# A minibinder against Pediococcus acidilactici integrase

The target is the integrase of Pediococcus acidilactici, possibly just one domain of it.

Target sequence: MPKWEPLKRYPNIYRYKNKNDKKYKYGVRRTYQLPGQKRSEFTKSGLHSISDAKAVLDKFNADKVKPKDKSNMTLVECYEEMKKLKLNSDKWRKTTAHMSDKYVKNFVKKDFANTKISRAEYQDYINSLSKRGFSKAYIEDINGMFQTILNYAEYNDYIVKNKIQRIDIPHAKQAKSMTIEKENYEKWFKTAKEILNPYYYSPINFRRTAWRIIRS

Starting minibinder: MDLEELAEKFLDQYEKLKASGDENYAIMFFALLMVMFMSPGEEKVYKIVKEYFKEKGDEEMIEFVEEFYKNIAKNPKVKEIGKEFLEFL

All structures and effects on binding described here are computed predictions, not laboratory measurements.

## The surfaces around target T95, R93 and W188

The first candidate makes three swaps in the binder: L to K at position 3, N to D at position 24 and I to K at position 48. It ranks far worse than the starting sequence, which remains the working design. L3 and N24 have no stable partners, but I48 rests against target T95. Putting a charge into that contact may be costly, though the new complex is too uncertain to show it.

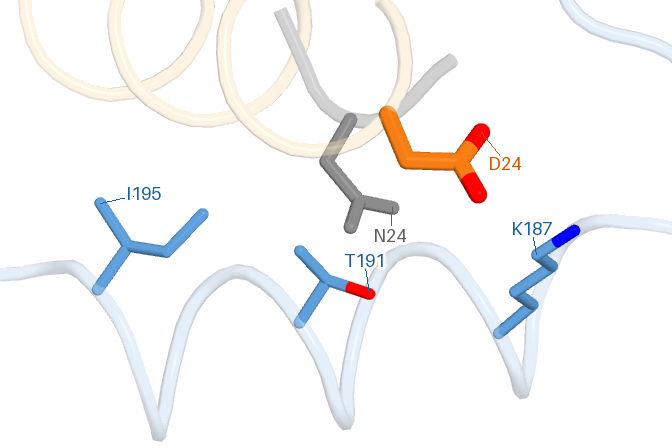
N to D at position 24, overlaid on the earlier pose near target K187, T191 and I195, with the old side chain gray, the new one orange and target residues blue. Dashes in these pictures mark polar contacts in a single prediction; only those that persist from model to model count as bonds in the text.

Next come I to L at position 27, I to K at position 48, K to Q at position 56 and F to I at position 85. The calculation strongly disfavors them and yields no reliable placement. Besides repeating the lysine at 48, they reshape the side chain lying on target W188 and remove a positive charge beside target D141. Any of these could be responsible.

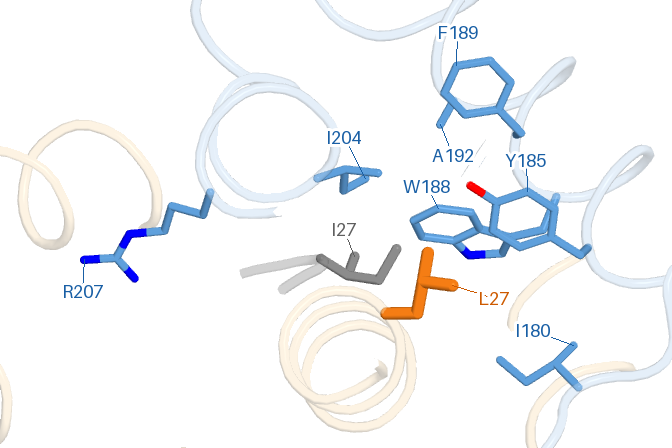
I to L at position 27, with target Y185, W188 and F189.

A candidate with N to S at position 24, I to L at position 27 and E to K at position 51 also ranks far worse. In the working design, E51 forms a salt bridge with target R93. Lysine would set two positive charges together, a plausible reason why no convincing complex emerges.

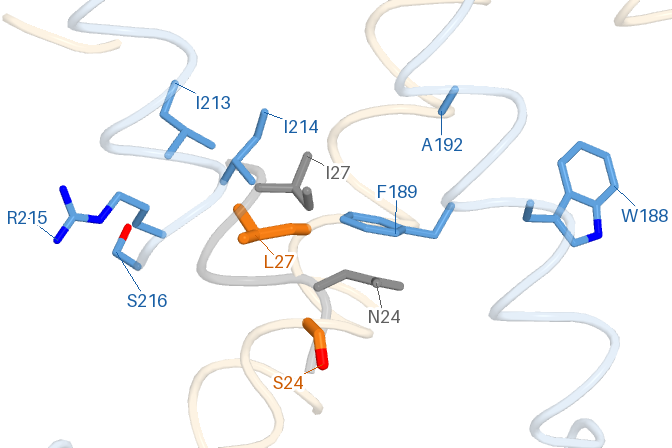
I to L at position 27 and N to S at position 24, with target W188, F189 and I213.

## Target Y138, M99 and the aromatic patch

Swapping A to L at position 19, Y to V at position 25, A to S at position 26 and M to E at position 28 is predicted to impair binding severely. Only A19 has steady target contacts to lose: it nestles against F134 and Y138 and makes a backbone hydrogen bond with S135. Leucine may not fit so close an approach, although the variant's geometry is unresolved.

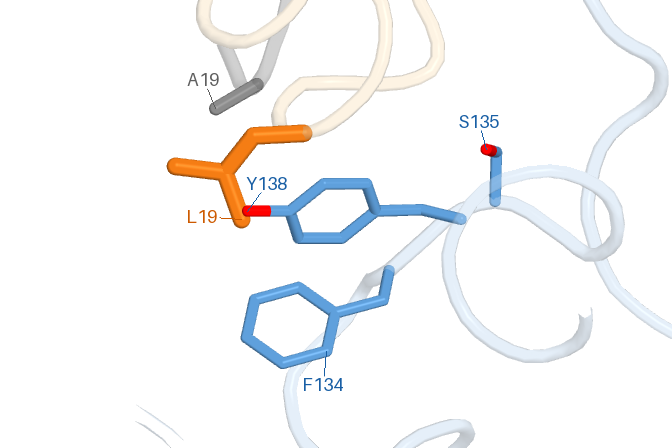
A to L at position 19, with target F134, S135 and Y138.

The combination of L to F at position 11, I to F at position 27, M to N at position 28 and N to S at position 75 underperforms badly in silico. L11 sits against target M99 and I27 against target W188. Both stay hydrophobic, but rigid rings need more room and could push the helices away. There is no trustworthy pose to confirm this.

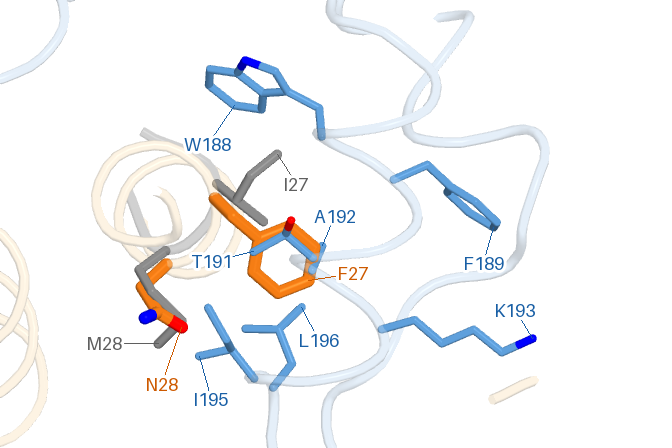
I to F at position 27 and M to N at position 28, overlaid on the earlier pose near target W188, F189 and I195.

With E to V at position 15, I to L at position 27 and I to W at position 72, the ranking again falls a long way. E15 touches target M99 and Y103 and hydrogen-bonds to the tyrosine, which valine's side chain cannot do. Leucine at 27 has now appeared in three candidates that cannot be placed reliably, but never alone, so its own effect is unknown.

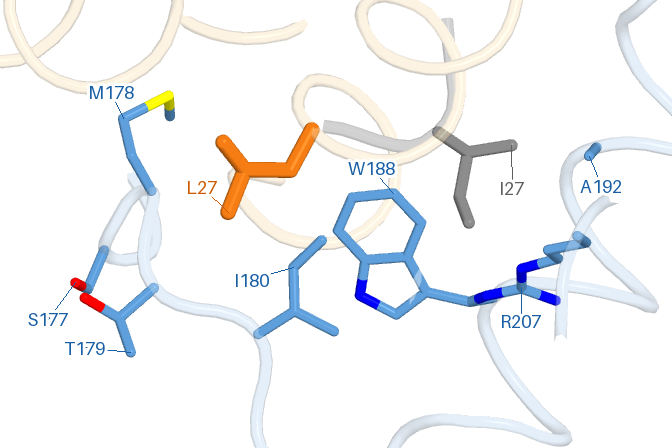
I to L at position 27, overlaid on the earlier pose near target M178, I180 and W188.

Another candidate carries L to N at position 17, A to V at position 31, N to D at position 71 and G to R at position 82. It is expected to reduce affinity sharply. None of the original residues touches the target consistently, so the contacts do not explain the result. A disturbance of the binder's own fold is one possibility.

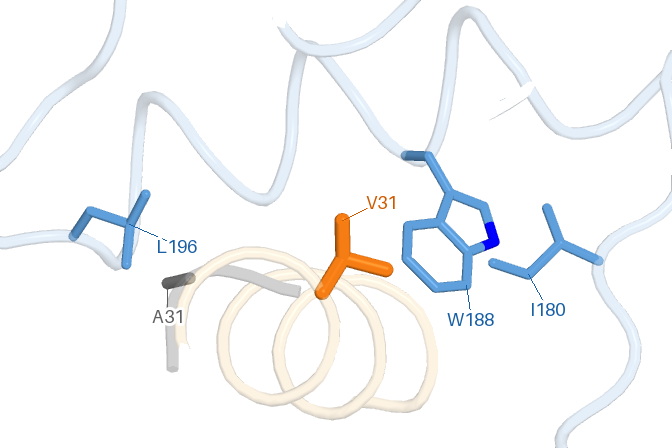
A to V at position 31, overlaid on the earlier pose near target I180, W188 and L196.

A to L at position 31, E to D at position 51 and Y to I at position 52 together rank far worse, leaving the binding mode undefined. Aspartate keeps the charge but is one carbon shorter and may not reach target R93. Isoleucine, meanwhile, lacks the broad ring that Y52 lays against target M99.

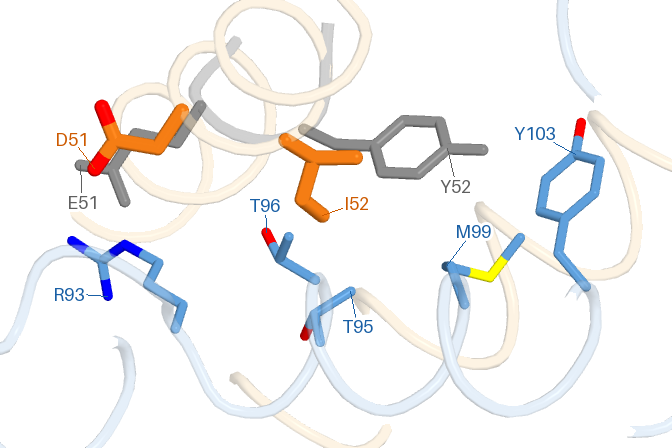
E to D at position 51 and Y to I at position 52, overlaid on the earlier pose near target R93, T95 and M99.

## The target's C-terminal region and the S135 loop

The next swaps are L to K at position 3, F to I at position 30, N to H at position 71 and F to E at position 88. This candidate ranks better and becomes the working design, with all four carried forward. The new side chains do little directly. K3 has no steady partner, I30 gives up the contact F30 had with target W188, H71 grazes target I213, and position 88 trades a faint touch on target Y201 for one on N197.

The binder as a whole shifts, however. Its E8 gains a salt bridge to target K102, E55 gains one to target K86, and Y25 meets target I180, while E8 leaves target T95 and E15 leaves target M99. The benefit probably comes from this reseating, and no single swap can be credited.

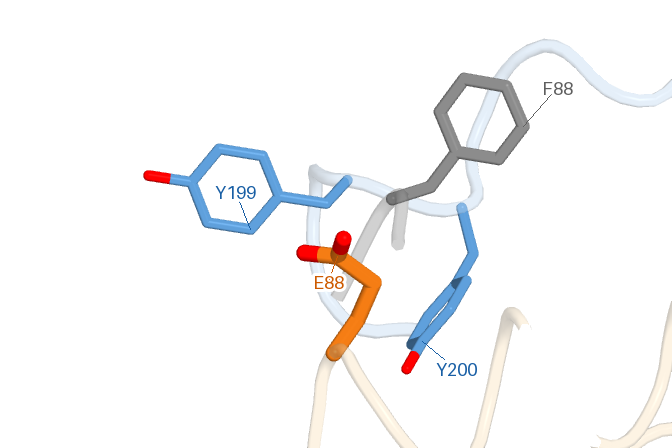
F to E at position 88, with the old binder overlaid on the new pose near target Y199 and Y200.

On this background, F to V at position 10, A to N at position 19 and G to Q at position 21 are heavily disfavored by the calculation, which cannot settle on a pose. Valine shrinks a side chain that leans on target I195. The other two add bulk where the binder runs close to target S135, so crowding of A19's backbone hydrogen bond is a reasonable suspicion.

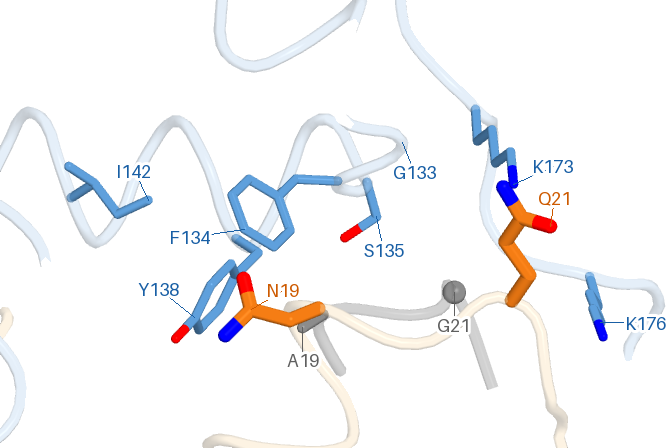
A to N at position 19 and G to Q at position 21, overlaid on the earlier pose near target F134, S135 and Y138.

A large drop in predicted binding follows E to K at position 4, L to R at position 17 and A to P at position 19. E4 only brushes target T95, and L17 has no steady partner. Proline lacks an amide hydrogen and distorts helices, so it could upset the backbone pairing with target S135, though the variant's contacts cannot be read.

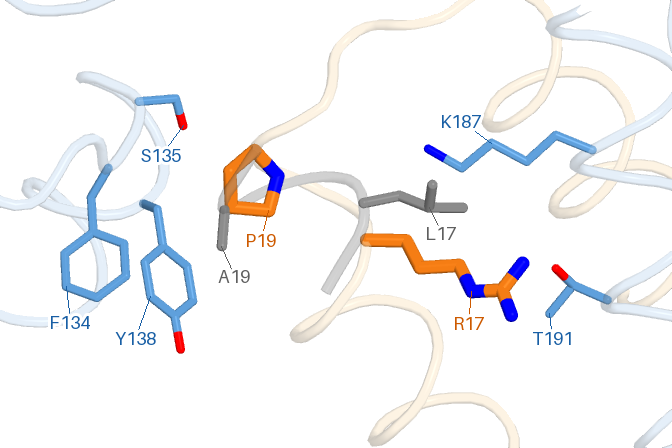
A to P at position 19 and L to R at position 17, overlaid on the earlier pose near target S135, Y138 and K187.

## The target face from K86 to Y103

The candidate with E to D at position 8, E to P at position 15, D to A at position 22 and H to R at position 71 ranks far below the working design and has no dependable placement. E8 reaches both target H98 and K102, a span aspartate may not manage. Proline at 15 removes the group that hydrogen-bonds to target Y103 and may kink the binder's first helix.

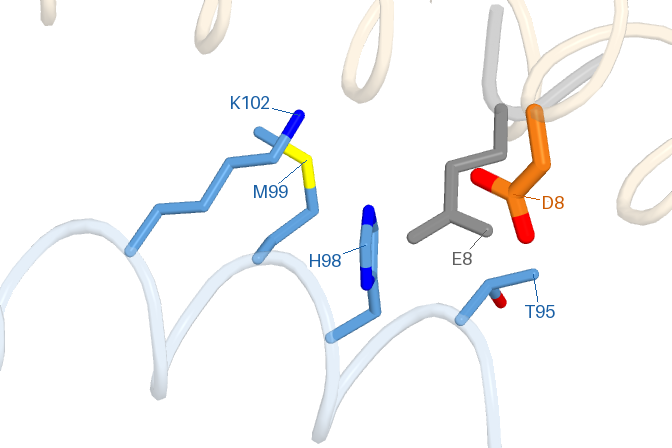
E to D at position 8, with target T95, H98, M99 and K102.

G to I at position 21, L to F at position 32, E to N at position 55 and F to N at position 64 are predicted to impair binding greatly. Here the shifted complex can be interpreted. E55 makes a salt bridge with target K86, hydrogen-bonds to W92 and lies against W92 and T96; the shorter, neutral N55 engages only T96. Position 64 loses target I214, and position 21 loses its light contacts. F32 adds target A210 to its F206 contact and E15 regains target M99, but these gains apparently cannot compensate.

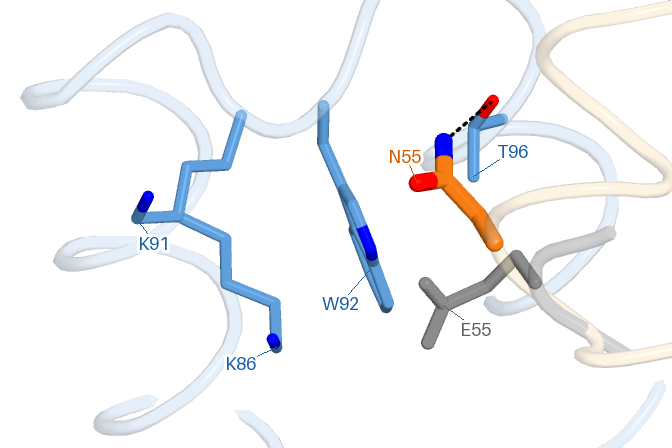
E to N at position 55, with target K86, K91, W92 and T96.

Combining E to D at position 8, V to G at position 35, E to L at position 84 and L to Y at position 89 also underperforms by a wide margin. The shortened acid again puts the links to target H98 and K102 at risk. V35 has no steady target contact, but glycine could loosen its helix, and the uncertain model cannot separate these causes.

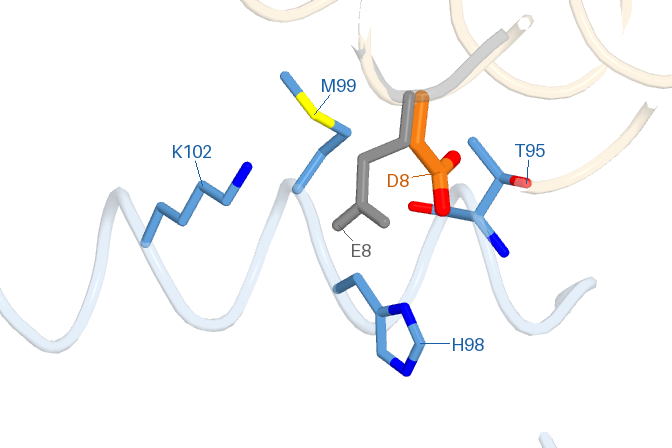
E to D at position 8, overlaid on the earlier pose near target H98, M99 and K102.

For L to R at position 11, N to H at position 24 and Y to E at position 52, the expected affinity is much lower and no clear complex forms. Binder L11 and Y52 both cover target M99. Charged replacements would be poor company for that nonpolar side chain.

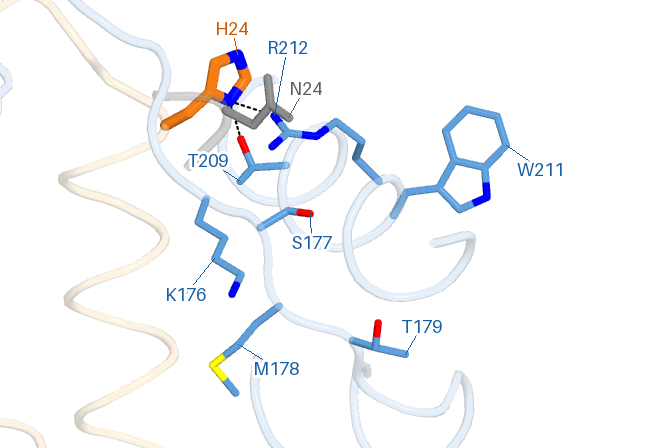
N to H at position 24, with target K176, S177, M178 and W211.

## Target W188, I195 and the basic rim

A candidate with F to Y at position 10, F to K at position 64, E to F at position 84 and F to W at position 85 ranks about level with the working design and is not carried forward. Positions 10, 64 and 84 lose their contacts with target I195, I214 and Y200, while position 85 moves from Y200 to W188. As the binder shifts, Y52 gains target T96 and E55 gains K91 and the R93 backbone, but I48 leaves R93 and the salt bridges from E8 and E55 disappear.

Gains and losses seem to cancel. The tie also suggests that losing target I214 is not enough to explain the earlier drop with asparagine at 64.

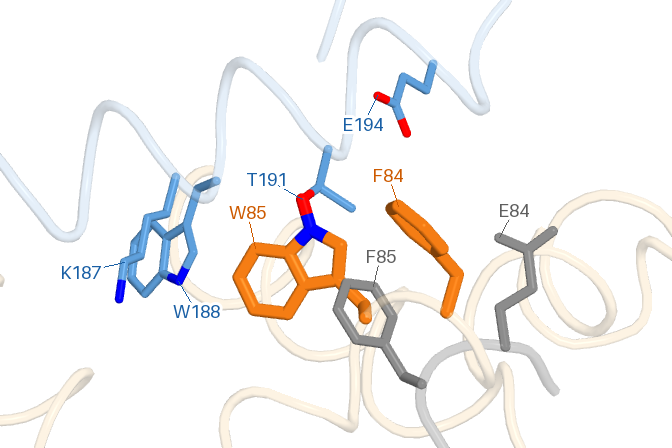
F to W at position 85 and E to F at position 84, with the old binder overlaid on the new pose near target K187, W188 and T191.

The calculation strongly disfavors D to N at position 12, D to N at position 22, E to A at position 51 and E to M at position 84. Four negative charges go at once, including those pairing D12 with target K102 and E51 with target R93. Losing both salt bridges may be why the binder finds no well-defined seat.

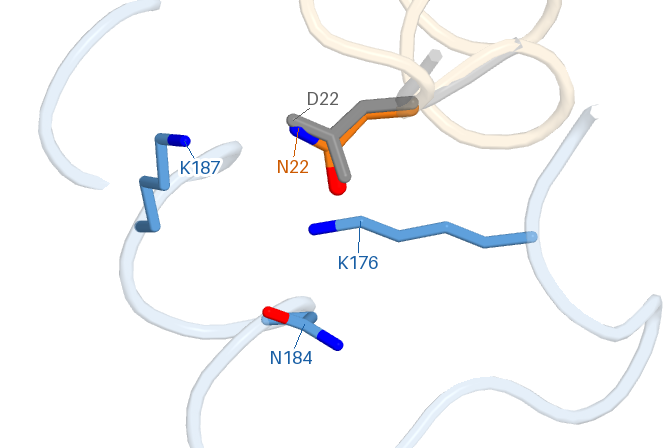
D to N at position 22, overlaid on the earlier pose near target K176, N184 and K187.

With F to I at position 29, F to Y at position 37 and N to H at position 75, the candidate outperforms the working design in silico and replaces it. I29 gives up the contacts F29 had with target W188 and T191, and position 37 still has no steady partner. H75 lays its ring against target I195, where asparagine made no lasting contact. The binder shifts again, letting E4 form a salt bridge with target R93, lie against K94 and hydrogen-bond through the backbone with T95. These new contacts may account for the gain, but the three swaps are not tested separately.

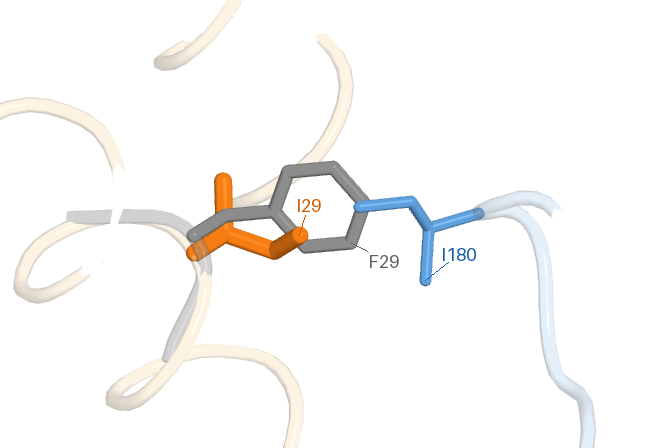
F to I at position 29, with the old binder overlaid on the new pose near target I180.

## The assembled interface

That candidate is the best overall. It ranks far better than the starting sequence, and its interface is predicted with confidence. Its seven swaps leave it with K3, I29, I30, Y37, H71, H75 and E88.

Final sequence: MDKEELAEKFLDQYEKLKASGDENYAIMIIALLMVMYMSPGEEKVYKIVKEYFKEKGDEEMIEFVEEFYKHIAKHPKVKEIGKEFLEEL

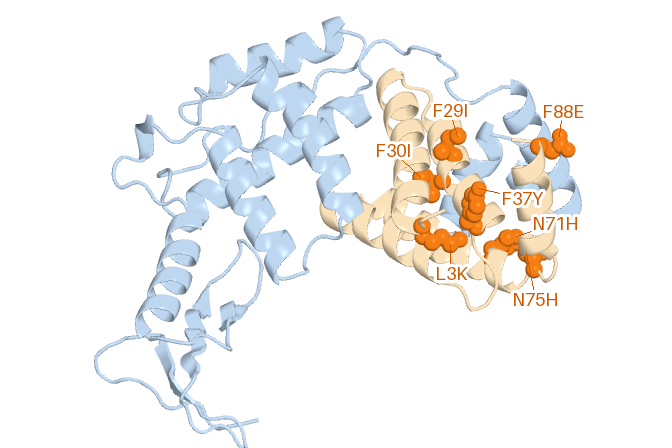
The final complex, with the target pale blue, the binder pale orange and the side chains that differ from the start as orange spheres.

The predictions favor an acidic binder face against the target's basic residues: D2 with K94, E4 and E51 with R93, E8 and D12 with K102, and E55 with K86. Glutamate's reach appears useful at 8, 51 and 55, and E15 supplies a hydrogen bond to target Y103. Target D141 calls for the opposite charge, provided by binder K18 and K56, although E15 and D58 remain uncomfortably close to it.

The favored design covers target M99 with L11 and Y52, sets I48 against target R93 and T95, and keeps a small alanine at 19 for the backbone pairing with target S135. Binder M28, A31, L32 and F85 surround target W188, while I27, F68 and H75 meet target F206, L196 and I195. This patch seems to suit largely nonpolar side chains in more than one arrangement, since both advances drop a phenylalanine contact with W188.

The calculation disfavors candidates that shorten, neutralize or reverse the paired acids, put charges at 11, 48 or 52, replace A19, or bring proline into the first helix. Every candidate carries several swaps, so these are inferred preferences rather than isolated effects.